Mutating an antibody Fv against ribosomal protein bS18

This site on bS18, a protein of the bacterial small ribosomal subunit, poses a mixed chemical problem. Nonpolar side chains and exposed backbone lie among lysines, arginines and acidic residues, so a binder has to cover greasy surface without burying charges or polar groups unpartnered.

The target sequence is: MAKTGYRRFRPRVKVCYFCKEKIEEIDYKDVETLKKFLTPRGKILPRRNTGVCAKHQRQLARAIKRAREMALLPYIVY

The starting Fv is: VH: EVQLVESGGGLVQPGGSLRLSCAASGFTLSTYTINWVRQAPGKGLEWVGQIMVWWDISTTHYAESVKGRFTISRDDSKNSLYLQMNSLKTEDTAVYYCARPVFSRHGLTEYWGQGTTVTVSS VL: DIVMTQTPLSLSVTPGQPASISCKSSQSRKDSSTSLFINWVLQKPGQSPQRLIYEASKRDSGVPDRFSGSGSGTDFTLKISRVEAEDVGVYYCMQVPGGRTFGQGTKLEIK

Co-folded model of the target and the binder:
């Protein structure tokens, strides 16, 4: 069911932004970068939408948690 | 360049009201947190409250000493924040600052306004 | 509620000599991350406050390296290796989560 047609043999792989940018540790203070990974209601975007690798996703979640505690980023608003 | 400018301070009697403004320039108040901090004459710094702006959402928190009397709001058309102060007490006499920490991968600074003076006196 | 306690409240220093200011938090965070939220702020005479140190030990942009912060748990220290005349003012430690909680301030003077 995941076939995309005759010209594709496998799905495209999204590239992890943080790996591409050679970011070893995600800084909770880099709000401009973290914003890119939140919805307008403040929810963390899932990996399938962003392509962030498992290592960086754990760092990203931790960084966003810290930023929320510092009131730099929102908690989820329903 | 980033600037914050407070205004609207003045002399007011106990029980009165006053609205302070914090005007931002060099950035848009769309996804930033701004703190209000005050300093009574000859005293130390005291946090008053904060507003976290996230697009059309605003979240506010207040120090217990001002909760229920002070309200922080935003005016996107003027790129400004307001501190509405009601039921003022002599203890509210202070210089009021607004401040924004700025974090980016390019640098780290903190911007404070010059302050505006509120005097609550009979 | 968190209380930040500074010592001393006043300090008179000969230029070129070191100065040390202590800050004690009434609580530490359960995950041992308190140092991430400790700041040092300087207010020079007649000026608005400015942050010097964030995350207990990291200097803000443009802050001279004679300023250093250290500490963990509930105990934090700001040191000035060689005090200069421009360093006069009131130094505050501050903890961020749950709003901003300031210490009482330490007034630094030159003798």
């Amino acid at each position: 069911m995941a076939k995309t047609g005759y010209r594709r043999f496998r799905p495209r792989v999204k590239v992890c932004y943080f790996c591409k940018e050679k970011i070893e540790e995600i800084d909770y203070k880099d709000v401009e970068t973290l914003k890119k990974f939140l919805t307008p209601r403040g929810k963390i975007l899932p990996r399938r939408n962003t392509g962030v690798c498992a290592k960086h996703q754990r760092q990203l979640a931790r960084a966003i948690k810290r930023a929320r505690e510092m009131a730099l980023l929102p908690y989820i608003v329903y | 360049e980033v600037q914050l400018v407070e205004s609207g301070g003045g002399l007011v009697q106990p029980g009165g009201s006053l609205r302070l403004s914090c005007a931002a320039s060099g950035f848009t108040l769309s996804t930033y947190t701004i703190n209000w901090v005050r300093q009574a004459p000859g005293k130390g710094l005291e946090w008053v409250g904060q507003i976290m702006v996230w697009w059309d959402i605003s979240t506010t928190h207040y120090a217990e000493s001002v909760k229920g009397r002070f309200t922080i709001s935003r005016d996107d058309s003027k790129n400004s924040l307001y501190l509405q102060m009601n039921s003022l007490k002599t203890e509210d006499t202070a210089v009021y600052y607004c401040a924004r920490p700025v974090f980016s991968r390019h640098g780290l600074t903190e911007y404070w306004g010059q302050g505006t003076t509120v005097t609550v006196s009979s | 509620d968190i209380v930040m306690t500074q010592t001393p409240l006043s300090l008179s220093v000969t230029p070129g000599q070191p100065a040390s200011i202590s800050c004690k938090s009434s609580q530490s965070r359960k995950d041992s991350s308190t140092s991430l939220f400790i700041n040092w702020v300087l207010q020079k005479p007649g000026q608005s406050p400015q942050r010097l140190i964030y995350e207990a030990s990291k200097r803000d942009s443009g802050v001279p390296d004679r300023f250093s912060g250290s500490g963990s748990g509930t105990d934090f220290t700001l040191k000035i290796s060689r005090v200069e005349a421009e360093d006069v003012g009131v130094y505050y430690c501050m903890q961020v989560p749950g709003g901003r909680t300031f210490g009482q301030g330490t007034k630094l003077e030159i003798k």

Every structure here is computed, and every effect on binding is a judgement drawn from a model's assessment of the interface, with nothing measured. Binder residues carry H: or L: for the heavy or light chain, target residues have no prefix, and numbering is sequential along each chain. Each design is compared with its parent sequence, the best one so far.

We begin with H:I57F, in CDR-H2, where the isoleucine lies against Arg41 and Val77. Provided this mutation is present, the binder's grip on the target is predicted to hold. The phenylalanine keeps Val77 but lets go of Arg41, so the larger side chain apparently adds nothing, and the parent sequence stays.

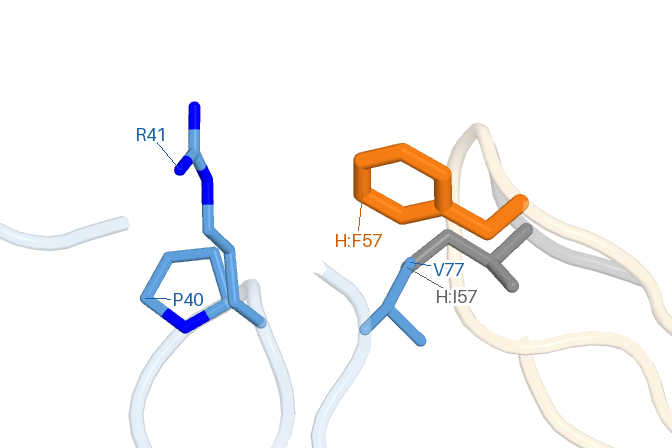
H:I57F beside Pro40, Arg41 and Val77, with the old side chain gray, the new one orange and target residues blue. Throughout, dashed lines are the polar contacts of just the one model drawn; some don't hold up in repeat predictions, and the text doesn't count them.

H:M52F/H:S104K changes a CDR-H2 methionine that covers Ala71, Leu73 and Pro74, and a CDR-H3 serine that grazes Lys29. It would seem that the pair leaves predicted affinity lower. The ring adds Leu72, the lysine finds no lasting partner, and H:Trp54 loses its hydrogen bond to the Thr39 backbone. Crowding in CDR-H2 or a positive charge near Lys29 could be responsible.

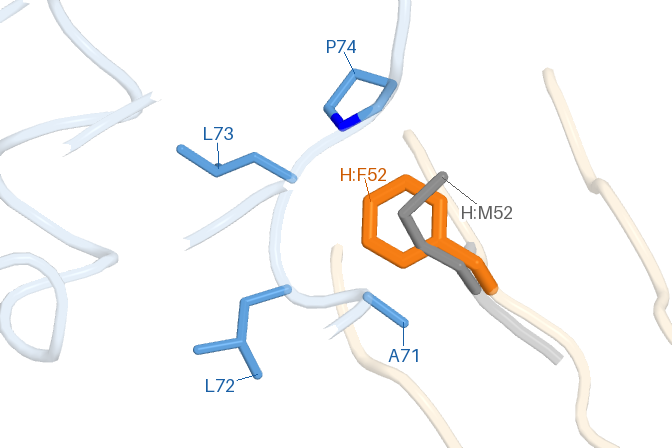
H:M52F with Ala71, Leu72, Leu73 and Pro74.

H:R105K/H:G107I falls in CDR-H3, where the arginine only brushes Asp30 and the glycine makes no persistent contact. Under these mutations, the interface is predicted to become stronger. Neither new side chain settles on the target, and H:Trp54 loses touch with Leu73, so the contacts do not explain the gain. Replacing glycine might stiffen the loop, but neither mutation is tested alone. Both are carried forward.

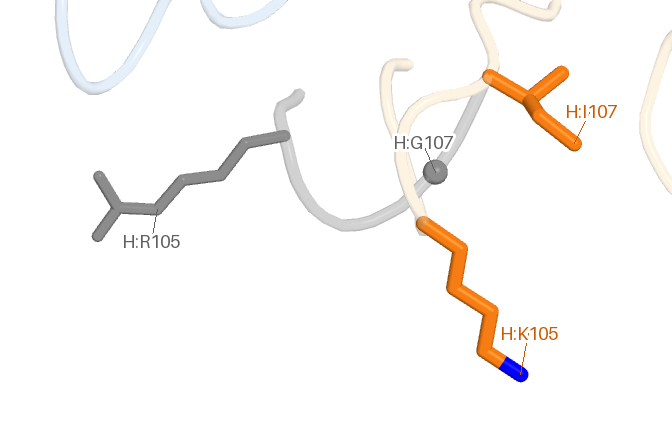
H:R105K/H:G107I, with the old binder laid onto the new pose and no target residue near enough to draw.

In L:L36F/L:V96L, the CDR-L1 leucine rests on Arg66 and the CDR-L3 valine on Met70, both in a target helix. For binding to the target, the pair is computed to be neutral. The larger residues keep the same partners and L:Phe37 gains Arg66, while H:Thr31 loses Lys35 and H:Trp54 its bond to Thr39. Gains and losses may cancel, and neither mutation is kept.

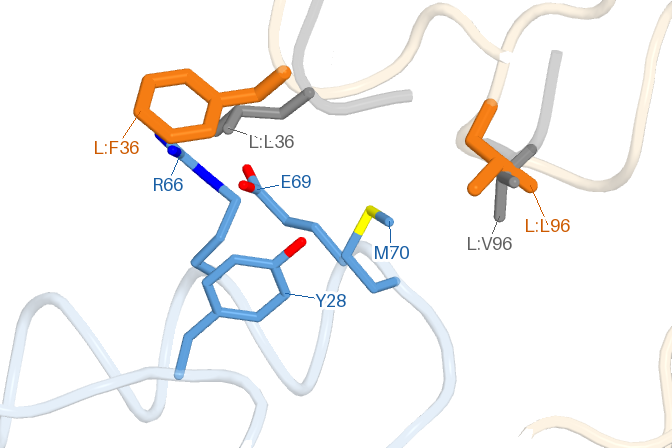
L:L36F/L:V96L with Tyr28, Arg66, Glu69 and Met70.

H:Q50D replaces a CDR-H2 glutamine just within reach of Ala71. With this mutation, the modelled association seems to deteriorate. The aspartate does not engage the target, and CDR-H3 rearranges its contacts, H:Phe103 trading Asp30 for Leu72 as H:Lys105 meets Asp30. An unpaired carboxylate beside a nonpolar patch is plausibly costly to strip of water.

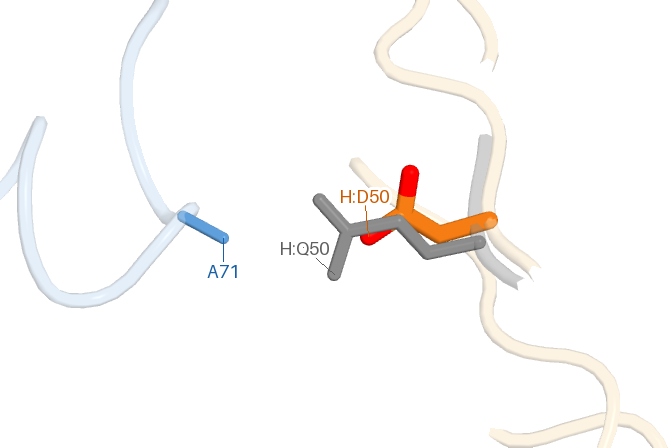
H:Q50D near Ala71.

L:L36I returns to the leucine lying against Arg66. After this mutation, the binder is expected to bind as before. Isoleucine keeps that contact, although L:Arg29 loses its salt bridge to Glu69. Together with the phenylalanine design, this suggests that the arginine's aliphatic stem accepts several nonpolar shapes. The parent sequence retains leucine.

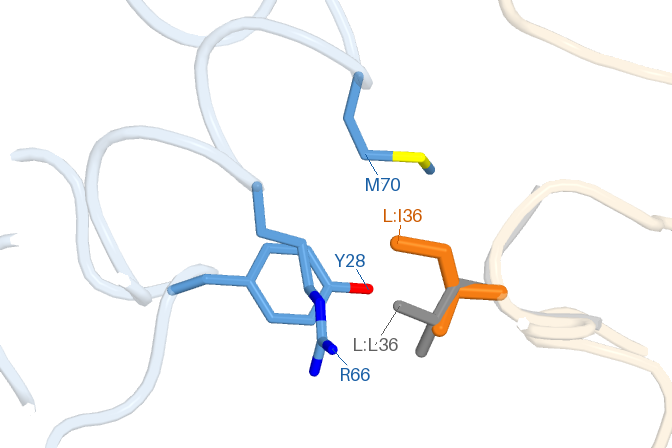
L:L36I with Tyr28, Arg66 and Met70.

L:E55Y changes a CDR-L2 glutamate that leans on Tyr28 and hydrogen-bonds to it, and that paired with Lys29 in the starting model. Provided the tyrosine is present, the binder's hold is predicted to loosen greatly. The pose shifts, the ring lies against Lys29, and both interactions with Tyr28 disappear, as does the contact of L:Phe37 with Glu69. A bulky neutral ring probably cannot stand in for a carboxylate between these residues.

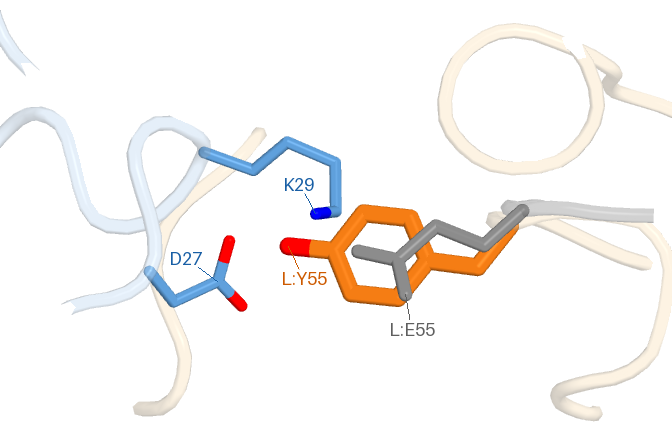
L:E55Y with Asp27 and Lys29, the old binder laid onto the new pose.

H:T33M alters a CDR-H1 threonine that touches Ala71 and hydrogen-bonds to its backbone. It would seem that the mutation leaves computed affinity about where it was. Methionine keeps the contact without the bond, and H:Trp54 regains Leu73, while hydrogen bonds to Lys35 and Thr39 are lost elsewhere. Flexible nonpolar packing may make up the difference. Threonine stays.

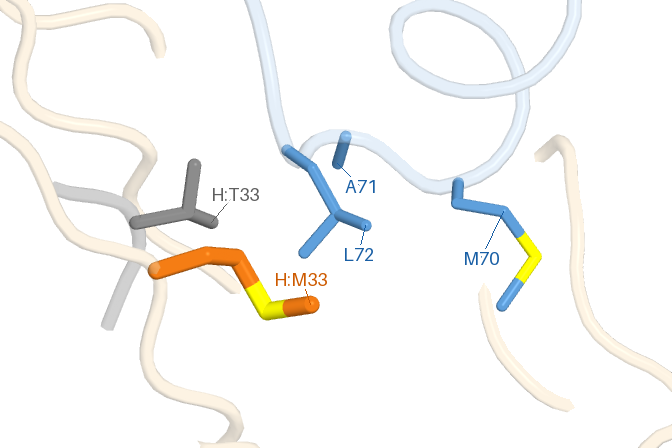
H:T33M with Met70, Ala71 and Leu72.

H:T33F puts a ring in place of the same threonine on Ala71. Under this mutation, the modelled interface becomes weaker. Phenylalanine reaches Ala71 and Leu72 but makes no bond to the backbone, and H:Thr31 no longer rests against Lys35. Since methionine gives up the backbone bond without penalty, rigid bulk is the likelier problem.

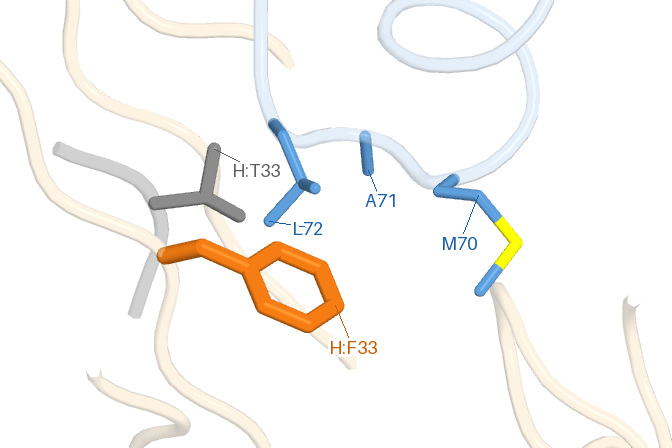
H:T33F with Met70, Ala71 and Leu72.

H:M52I revisits the methionine over Ala71, Leu73 and Pro74. For binding to the target, it is predicted to be beneficial. Isoleucine touches Ala71 and Pro74 and here drops Leu73, so the gain does not come from wider contact. A compact, branched side chain may fit this nonpolar loop with less freedom to lose on binding. It joins the parent sequence.

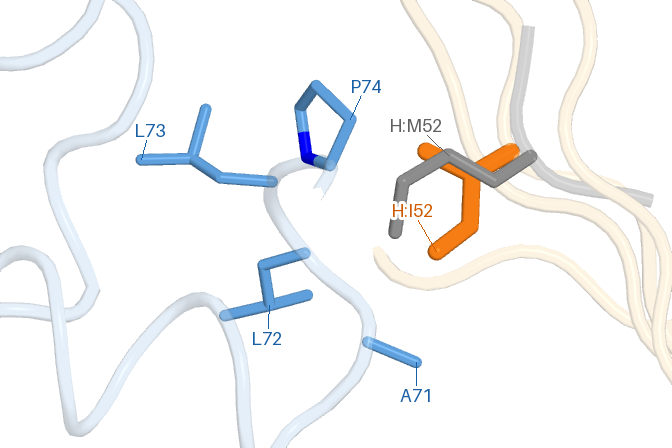
H:M52I with Ala71, Leu72, Leu73 and Pro74.

H:T33R again replaces the threonine bonded to the Ala71 backbone. With arginine, the predicted association deteriorates sharply. The new side chain contacts Ala71 and Leu72 and even hydrogen-bonds to the Leu72 backbone, while H:Trp54 gains Leu73 and loses its bond to Thr39. The new bond probably cannot pay for putting a large charged group against nonpolar surface.

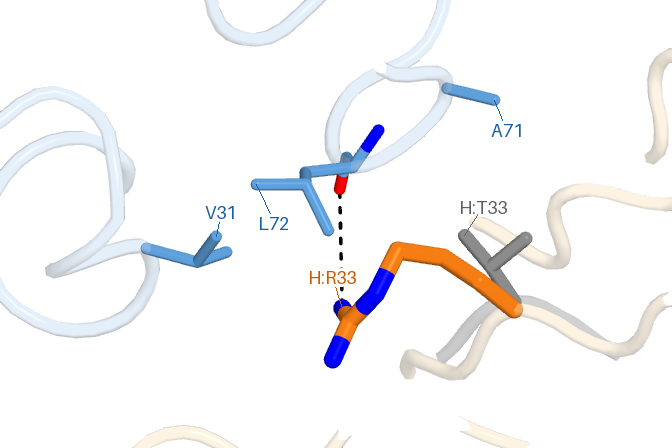
H:T33R with Val31, Ala71 and Leu72.

L:K58Q changes a CDR-L2 lysine that sits close to the like charge of Lys29. After this mutation, the binder likely binds as before, according to the prediction. Glutamine removes the apparent repulsion and makes no contact of its own. Perhaps solvent already screens the two mobile lysines. The mutation is not kept.

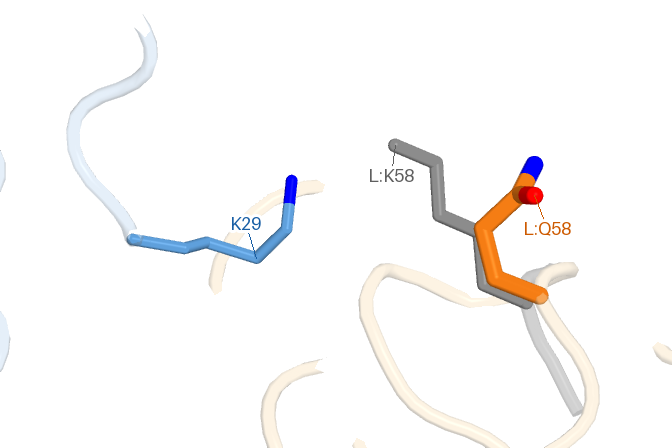
L:K58Q near Lys29.

H:L108E/L:D31Y combines changes to a CDR-H3 leucine lying along Lys29 and a CDR-L1 aspartate that skims Lys65. Provided both are present, the binder's grip is expected to hold. The glutamate loses Lys29 instead of pairing with it, whereas the tyrosine meets Glu69, which also gains a hydrogen bond from the L:Ser32 backbone. One change may offset the other, and the parent sequence stands.

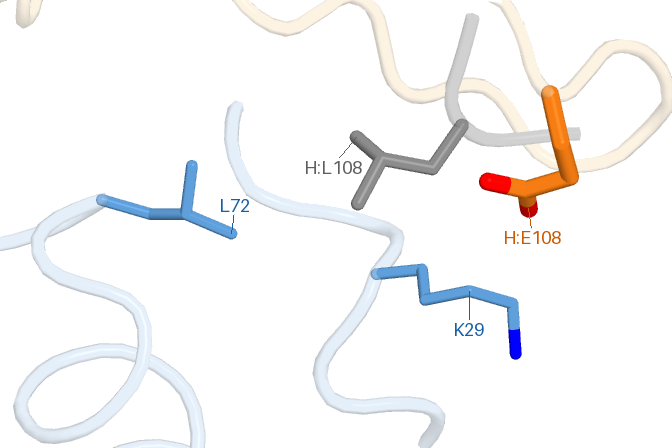
H:L108E with Lys29 and Leu72.

H:I52T exchanges the isoleucine on Ala71 and Pro74 for a smaller, polar branched residue. It would seem that this leaves predicted affinity lower. Threonine hydrogen-bonds to the Ala71 backbone and touches Leu73 but gives up the isoleucine's packing, and bonds to Lys35 and Thr39 go elsewhere. Well-fitted nonpolar volume appears to be worth more here than a hydrogen bond.

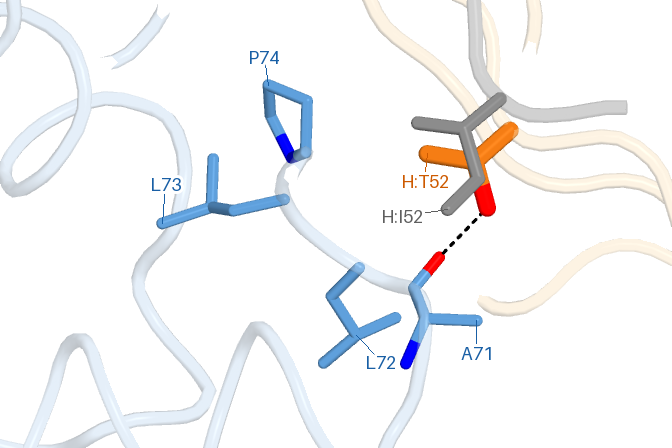
H:I52T with Ala71, Leu72, Leu73 and Pro74.

L:D31E/L:E55Q lengthens the aspartate near Lys65 and neutralizes the glutamate, which in this parent sequence both engages Tyr28 and forms a salt bridge with Lys29. Under these mutations, the computed interface becomes far weaker. L:Glu31 has no regular partner, and L:Gln55 preserves the Tyr28 interactions but loses the salt bridge. The pair cannot be separated, although the tyrosine design also points to the charge at L:55 as important.

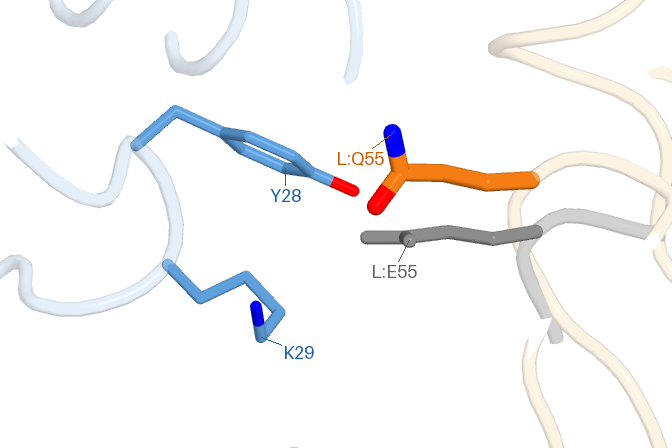
L:E55Q with Tyr28 and Lys29.

H:W54F changes the CDR-H2 tryptophan that nestles among Lys35, Leu38, Pro40 and Pro74 and hydrogen-bonds to the backbone of Thr39 and Pro40. For binding to the target, the mutation is predicted to be beneficial. Phenylalanine forfeits the hydrogen bonds but keeps the packing and adds Gly42 and Leu73. Lys35 now bonds to H:Ser30 instead of H:Thr31 and also meets H:Trp55. The smaller ring probably seats more snugly, and it is carried forward.

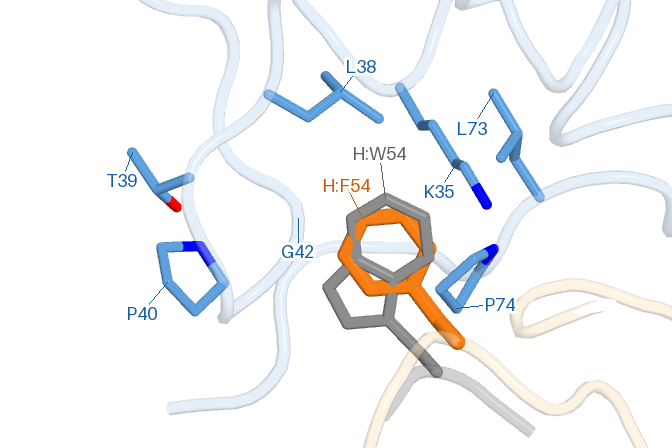
H:W54F with Lys35, Leu38, Thr39, Pro40, Gly42, Leu73 and Pro74.

H:I57F is now made in this parent sequence, where the isoleucine still lies against Arg41 and Val77. With it, the modelled association seems to deteriorate severely. The ring keeps both partners and adds Pro74, but H:Ser30 loses Lys35 and H:Phe103 loses Lys29 and Asp30. The same mutation is neutral in the starting design, so context matters. With H:Ile52 and H:Phe54 around Pro74, another ring may disturb the fit.

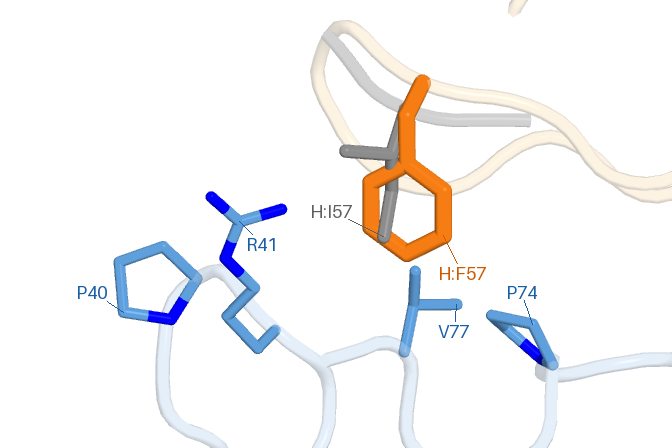
H:I57F with Pro40, Arg41, Pro74 and Val77.

H:F103G removes a CDR-H3 ring that spans Asp27, Lys29 and Asp30. After this mutation, the binder is expected to bind more loosely. Glycine only grazes Lys29 and Val31, and H:Trp55 loses Lys35. H:Lys105 reaches Asp30 and L:Glu55 pairs with Lys29, but these presumably cannot offset the lost surface and added loop flexibility.

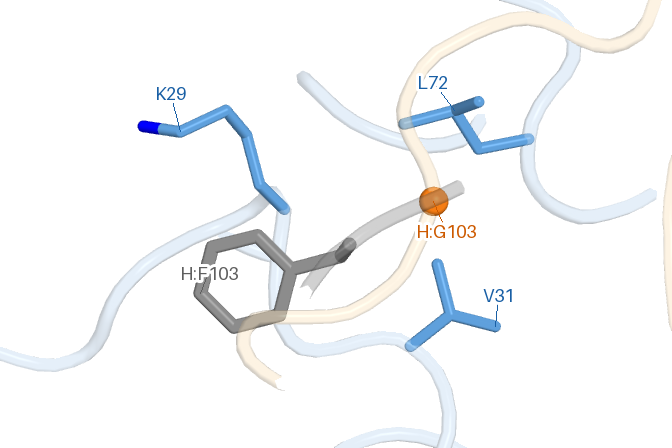
H:F103G with Lys29, Val31 and Leu72, the old binder laid onto the new pose.

The best design overall carries H:M52I/H:W54F/H:R105K/H:G107I. It is predicted to bind far better than the start, and its interface is modelled with confidence.

Its sequence is: VH: EVQLVESGGGLVQPGGSLRLSCAASGFTLSTYTINWVRQAPGKGLEWVGQIIVFWDISTTHYAESVKGRFTISRDDSKNSLYLQMNSLKTEDTAVYYCARPVFSKHILTEYWGQGTTVTVSS VL: DIVMTQTPLSLSVTPGQPASISCKSSQSRKDSSTSLFINWVLQKPGQSPQRLIYEASKRDSGVPDRFSGSGSGTDFTLKISRVEAEDVGVYYCMQVPGGRTFGQGTKLEIK

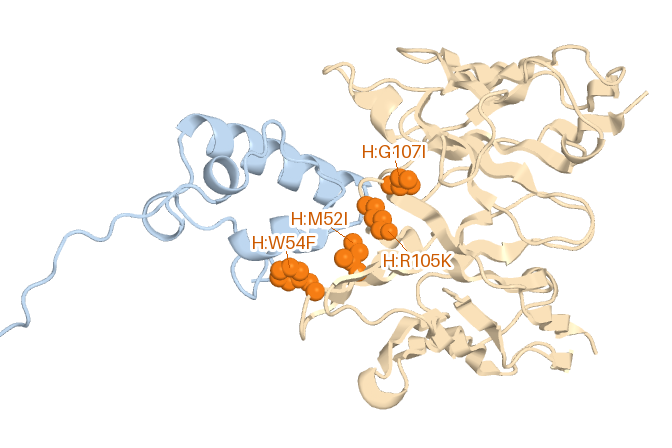
The whole final complex, with the target pale blue, the binder pale orange and side chains that differ from the start as orange spheres.

For this target, the predictions favor closely fitted nonpolar side chains in CDR-H2: isoleucine at H:52 over Ala71 and Pro74, phenylalanine at H:54 between the Pro40 and Pro74 loops, and isoleucine at H:57 against Arg41 and Val77. Beside them, H:33 accepts threonine or methionine. Around Tyr28 and Lys29 they favor glutamate at L:55 and a ring at H:103, with H:Lys105 and H:Ile107 together in CDR-H3. Nonpolar residues at L:36 and L:96 cover Arg66 and Met70 with some latitude in shape. The predictions argue against a ring or an arginine at H:33, an acid at H:50, a small polar residue and possibly a ring at H:52, a ring at H:57 in the remodelled loop, glycine at H:103, and loss of the carboxylate at L:55. On this surface, an extra contact or hydrogen bond seems to count for less than a side chain of suitable size and polarity.